# Shaping a minibinder against a barstar family protein

A tryptophan sits in a loop of the target, a barstar family protein from Actinomycetes. Together with a nearby proline, leucine, isoleucine and phenylalanine, it offers a largely nonpolar surface to a 74-residue minibinder.

Target sequence: MWLALVRDSGCGPSRPVQPPGRTFHLDGRHATEAAGFWCALGEAVNGPGGYFGCNLDALDDCLGGGFGATAPFTLAWHASHVARRHLGNLISPWDGRFHNYFDKILKVFADHRIEVLLR

Starting binder: QPPLSKEERLFFNTLNEASQKLQREYGVSEIPFTMKEIKQIMKEYLKGFKIDPRAGYEYVVKMLRKLIERARAQ

The predicted pose of the binder on its target:
Amino acid sequence: MWLALVRDSGCGPSRPVQPPGRTFHLDGRHATEAAGFWCALGEAVNGPGGYFGCNLDALDDCLGGGFGATAPFTLAWHASHVARRHLGNLISPWDGRFHNYFDKILKVFADHRIEVLLR
Amino acid sequence: QPPLSKEERLFFNTLNEASQKLQREYGVSEIPFTMKEIKQIMKEYLKGFKIDPRAGYEYVVKMLRKLIERARAQ
Repeated sequence: MWLALVRDSGCGPSRPVQPPGRTFHLDGRHATEAAGFWCALGEAVNGPGGYFGCNLDALDDCLGGGFGATAPFTLAWHASHVARRHLGNLISPWDGRFHNYFDKILKVFADHRIEVLLR
Repeated sequence: QPPLSKEERLFFNTLNEASQKLQREYGVSEIPFTMKEIKQIMKEYLKGFKIDPRAGYEYVVKMLRKLIERARAQ
């Protein structure tokens, strides 16, 4: 991870880190694949072209601080039904069982005290 | 959890793409397979199908479809 710029960027090419208590608005209309969700989340938190994770482990790291947002915050997830439909049951290489990726995303947010408003 | 090899990541990405296709096609939320069956599919995939991504994908779709159809016949 390259060093974040302090001015209009967070810990990456993104904006400066926002204080806790913010509400971020995620446009879920194009979250038909995992990459679409991560792009939408990055834009919601850090503006166009912004980054806020590219997988569940990276999201967990970003929520630890210094990547554009400070927990706790609120995420207003608009058109969340798109991701619920398309990011469903995926096979884990670790146990060979199906895990719901949408549910796993929500769990990571909940573990970090992020209130997610599904719209 | 231990990191996956490059080949394992490729296989599971392919497996999940095939699985998502078949979940939509059959209207199911899961595919009835065992870890033993997945490991066997992976073994065959890694022997030669990883080199040709289209053939590899089609192989995995074929194998998962067989498992779905077998379960529905029971």

All structures and binding effects here are model predictions, and experiments might show something different.

At the start, the binder's N-terminal loop lies against target P93 and W94, its first helix crosses target L90 and I91, and the following loop covers target F98. Each round mutates the working design, meaning the best binder so far, and is judged against it.

## The target's strand residues

Round 1. Per the model, E to L at position 30 probably lowers affinity sharply. Binder E30 rests against target F98, whereas the leucine variant cannot be placed reliably. An aromatic neighbor does not guarantee that a greasier side chain will help.

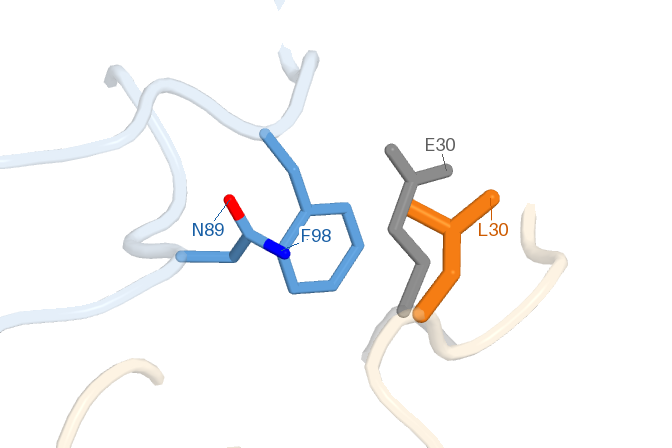
E to L at position 30, overlaid on the earlier pose, with the old side chain gray, the new one orange and target N89 and F98 blue. Throughout, dashed lines are the polar contacts of just the one model drawn; a bond that most other predictions lack is treated as absent in the text.

Round 2. In our computational screen, L to F at position 15 is predicted to weaken binding. Binder L15, in the first helix, meets target I91. With phenylalanine the binding arrangement becomes uncertain, perhaps because the ring is too bulky.

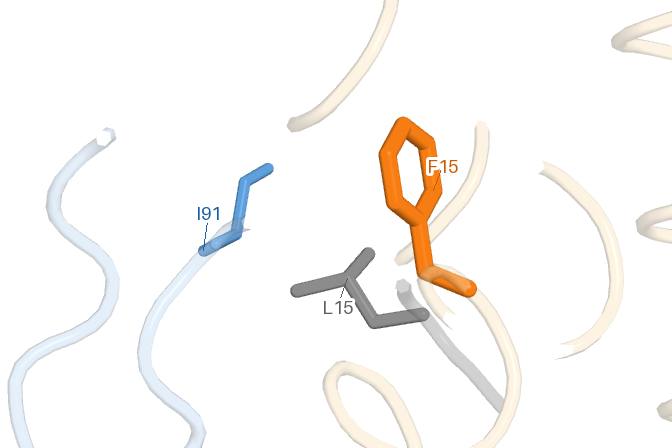
L to F at position 15, beside target I91.

Round 3. Flagging N to S at position 16: probably looser than the working design. Binder N16 touches target L90 and I91 and hydrogen-bonds to the I91 backbone. The variant has no dependable placement, and serine may be too short to supply these contacts.

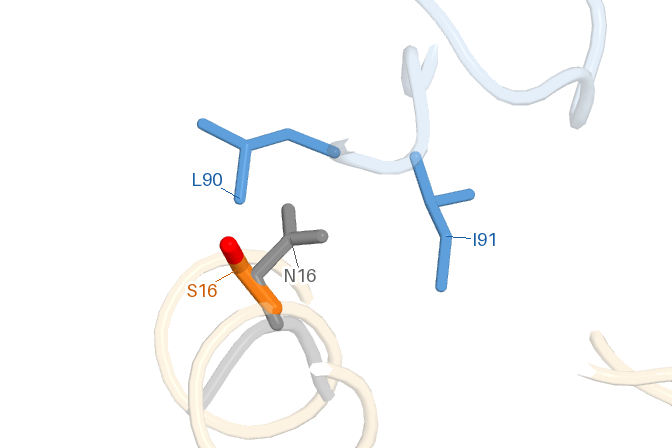
N to S at position 16, overlaid on the earlier pose, with target L90 and I91.

Round 4. The predicted annotation for L to Y at position 15 is strongly affinity-reducing. Leucine's contact with target I91 again gives way to an uncertain complex. Both aromatic substitutions suggest that this spot prefers a smaller, aliphatic side chain.

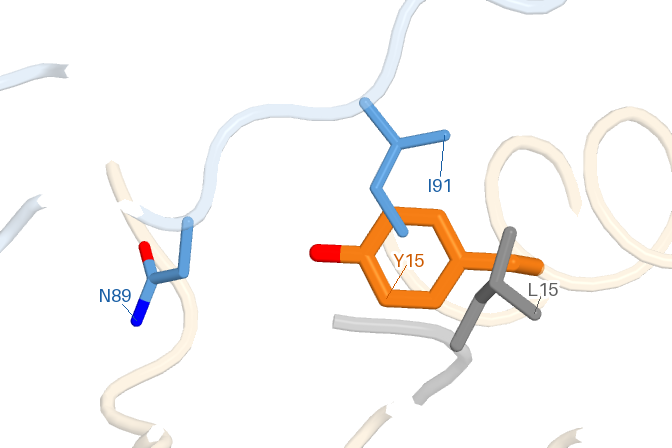
L to Y at position 15, near target N89 and I91.

## The tryptophan loop and its flanks

Round 5. Per the model, Q to H at position 1 probably boosts affinity greatly. Binder Q1 touches and hydrogen-bonds to target W94. Histidine keeps the contact, here without the bond, and its flat ring may suit the tryptophan's face.

Elsewhere, binder R24 gains a salt bridge to target E33, binder Q23 settles against target N89, and binder Q20 trades contact with target L90 for a hydrogen bond to the L87 backbone. The benefit may therefore be spread across the interface. H1 joins the working design.

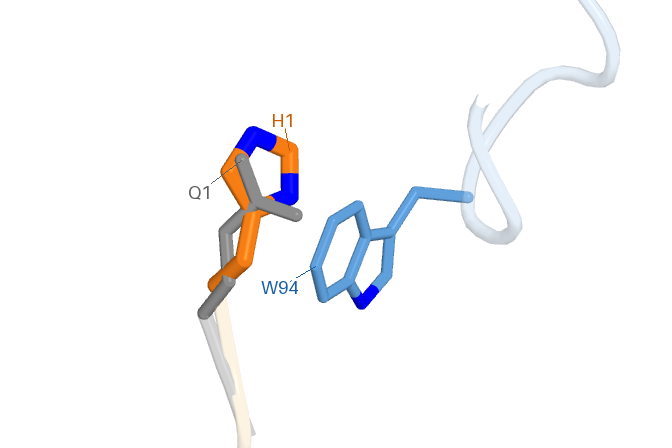
Q to H at position 1, beside target W94, with the old binder overlaid on the new pose.

Round 6. In our screen, F to N at position 12 with I to K at position 31 is predicted to weaken binding severely. Binder F12 covers target P93 and binder I31 meets target F98, but the double mutant finds no convincing fit. Both mutations put polar groups at nonpolar contacts, and either could be responsible.

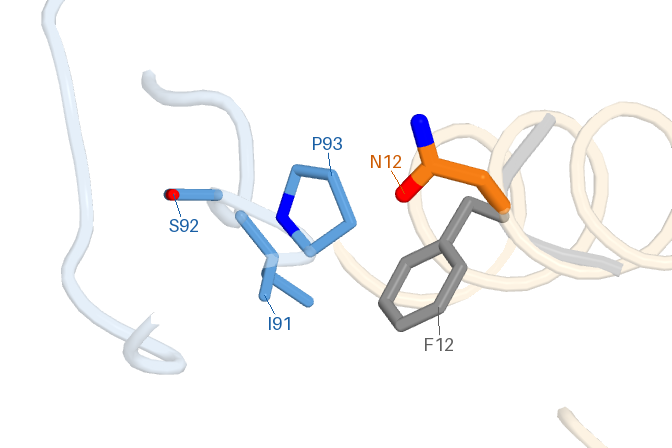
F to N at position 12, overlaid on the earlier pose, with target I91, S92 and P93.

Round 7. Flagging V to I at position 28 with F to I at position 33: probably tighter than the working design. Binder position 28 makes no lasting target contact before or after. In the same loop, binder F33 reaches target I91, G96 and F98, while I33 touches only F98.

Meanwhile, binder P2 and R24 gain contact with target W94 and E33, respectively, and binder Q20 bonds to the target N89 backbone, although binder M35 leaves target G96. The binder may be seating itself better, but neither mutation can be credited alone. Both are carried forward.

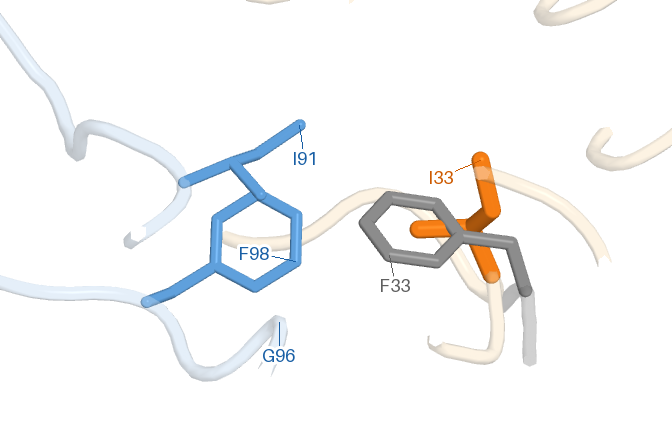
F to I at position 33, with target I91, G96 and F98.

Round 8. The predicted annotation for I to M at position 31 is affinity-reducing. Methionine keeps isoleucine's contact with target F98 and also reaches I91. However, binder I33 loses target F98, and binder Q20 loses its bond to target N89. A longer side chain can apparently gain contact at the expense of other residues.

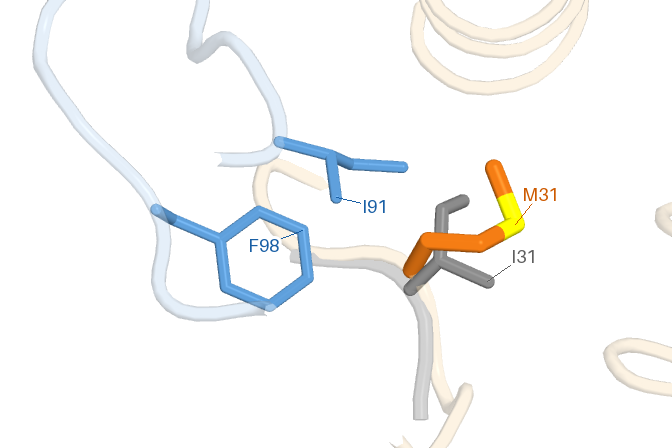
I to M at position 31, with target I91 and F98.

## The binder's first helix and the loop beyond

Round 9. Per the model, N to A at position 16 probably lowers affinity. Alanine only grazes target L90 and cannot make asparagine's hydrogen bond to the I91 backbone. Binder Q20 also loses its bond to target N89, and a new backbone bond from binder P2 to target W94 seems not to compensate.

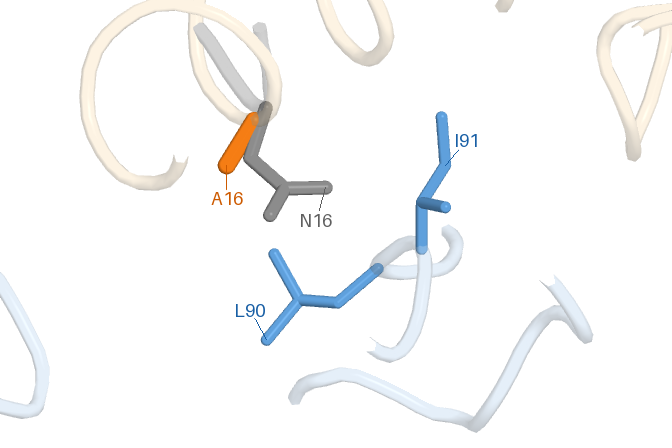
N to A at position 16, with target L90 and I91.

Round 10. Our screen predicts that F to Y at position 12 with N to W at position 16 weakens binding greatly. The original residues engage target P93, L90 and I91, while the variant has no trustworthy placement. Losing asparagine is a plausible cause, given the earlier rounds, but the tyrosine's effect cannot be separated out.

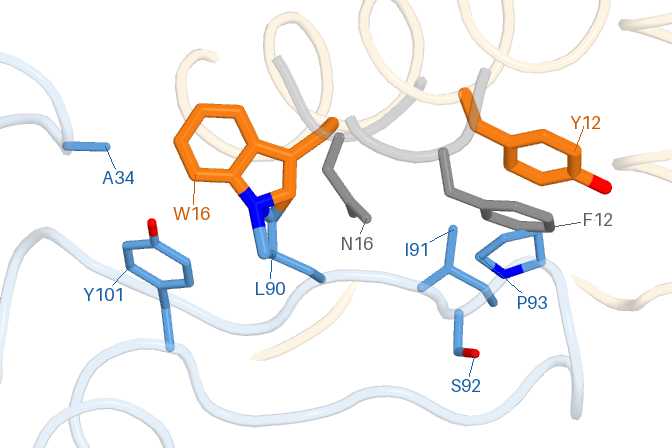
N to W at position 16 and F to Y at position 12, with target residues including L90, I91 and P93.

Round 11. Flagging E to R at position 30: probably much looser than the working design. Arginine still touches target F98, but binder N13 loses a hydrogen bond to target D57, and binder Q20 shifts its bonds from the backbone of target L87 and N89 to that of R85 and G88. Since leucine also fares badly here, the negative charge may matter, though the contacts do not show why.

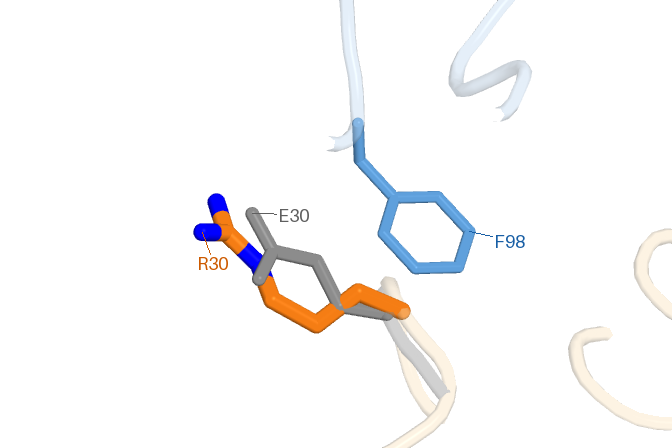
E to R at position 30, beside target F98, with the old binder overlaid on the new pose.

Round 12. The predicted annotation for F to D at position 12 is affinity-reducing. Both side chains touch target P93, so the contacts alone do not explain the result. Aromatic rings often stack well against proline, and a small charged group is probably a poor substitute.

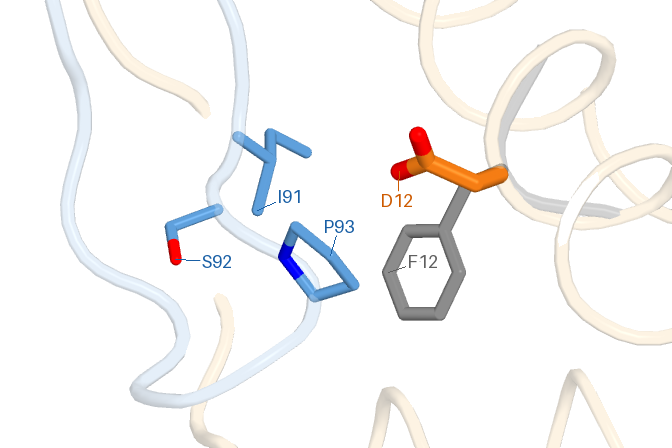
F to D at position 12, with target I91, S92 and P93.

Round 13. Per the model, Q to Y at position 20 probably lowers affinity substantially. Glutamine's bonds to the backbone of target L87 and N89 disappear. Tyrosine instead lies against target E33, A34 and L87 and bonds to the A34 backbone. Despite these new contacts, its long, rigid ring may fit awkwardly.

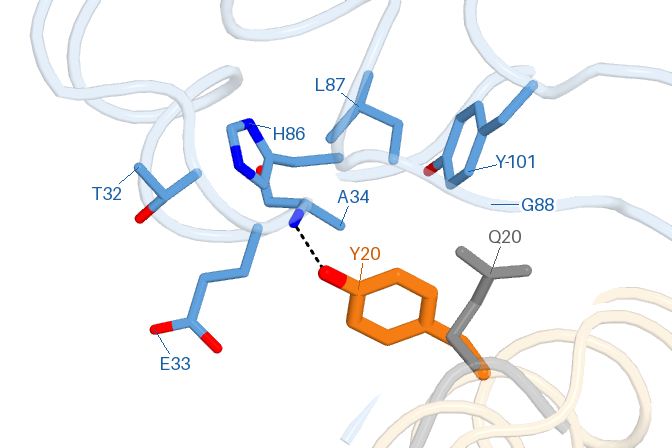
Q to Y at position 20, with target residues including E33, A34 and L87.

Round 14. In our screen, Q to L at position 20 is predicted to strengthen binding. Leucine gives up the same backbone bonds but nestles against target G88, L90 and Y101. Burying a compact nonpolar side chain there, away from where tyrosine points, plausibly outweighs bonds that compete with water. L20 enters the working design.

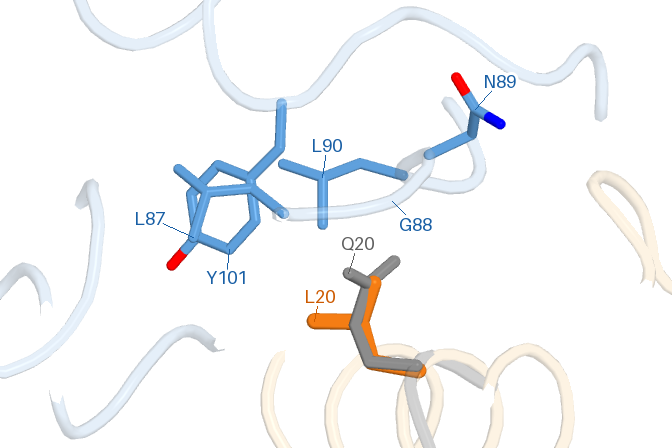
Q to L at position 20, with target L87, G88, N89, L90 and Y101.

Round 15. Flagging N to A at position 16, now alongside binder L20: probably far looser than the working design. Asparagine's hold on target L90 and I91 is gone, alanine makes no stable contact, and the binder sits differently. This suggests that N16 helps to position the helix.

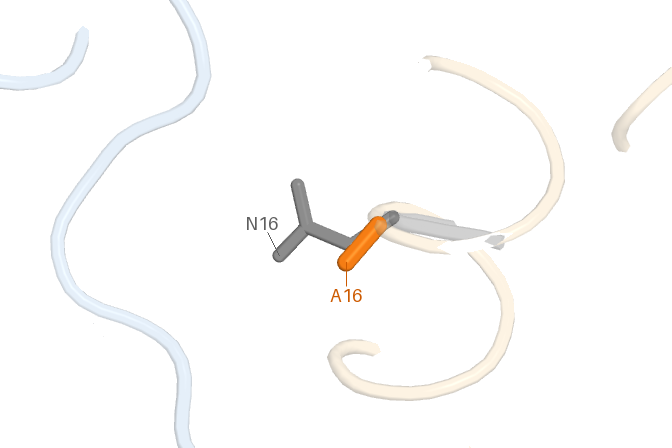
N to A at position 16, with the old binder overlaid on the new pose and no target residue close enough to draw.

## The rim and positions away from the target

Round 16. The predicted annotation for L to I at position 4 is roughly affinity-neutral. Binder L4 touches target P93 and W94, whereas isoleucine reaches only P93. Binder P2 gains a backbone bond to target W94 as binder M35 leaves target D95, so the changes may cancel. The working design keeps L4.

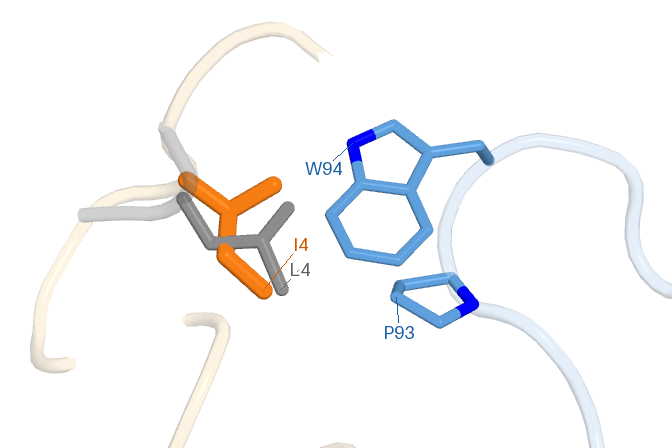
L to I at position 4, with target P93 and W94.

Round 17. Per the model, D to S at position 52 with K to N at position 66 probably leaves affinity about the same. These binder positions, in a loop and the third helix, make no persistent target contact in either form, which fits the outcome. Neither mutation is kept.

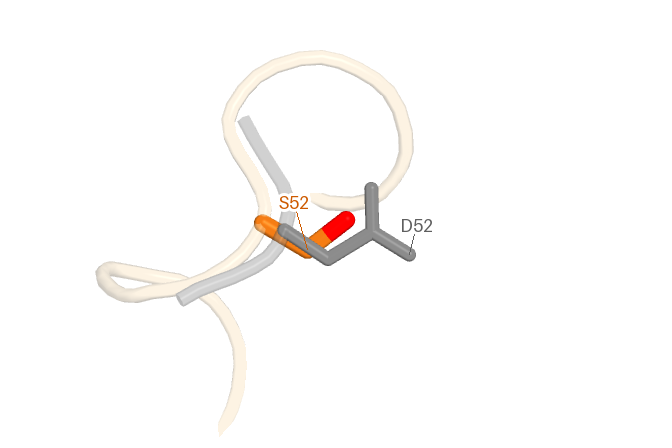
D to S at position 52, with no target residue close enough to draw.

## What this target wants from a binder

The best design overall carries H1, L20, I28 and I33. It is predicted to bind far better than the start, and its interface is modelled with confidence.

Final binder: HPPLSKEERLFFNTLNEASLKLQREYGISEIPITMKEIKQIMKEYLKGFKIDPRAGYEYVVKMLRKLIERARAQ

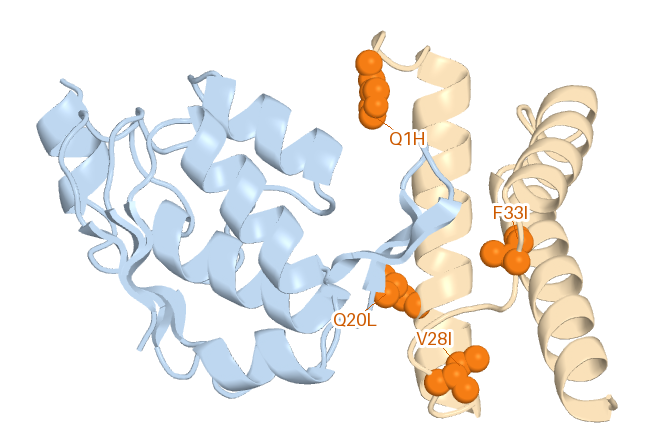
The final complex, with the target pale blue, the binder pale orange and side chains that differ from the start as orange spheres.

The predictions favor rings against the target's tryptophan loop. Histidine at binder position 1 lies against target W94, and also hydrogen-bonds to it in the final model, while phenylalanine at binder position 12 covers target P93.

Along the binder's first helix, they favor leucine at 15 against target I91, asparagine at 16 to bond with that residue's backbone, and leucine at 20 against target L90 and Y101. A salt bridge from binder R24 to target E33 accompanies these, though no round tests it directly. Around target F98, the preferred binder loop has E30, I31 and I33, the last assessed only together with I28.

The predictions argue against aromatic rings at binder position 15, tyrosine at 20, aspartate at 12 and methionine at 31, and against giving up N16 or E30. On this surface they favor nonpolar side chains of the right size, arranged around a well-placed hydrogen bond to the target's backbone.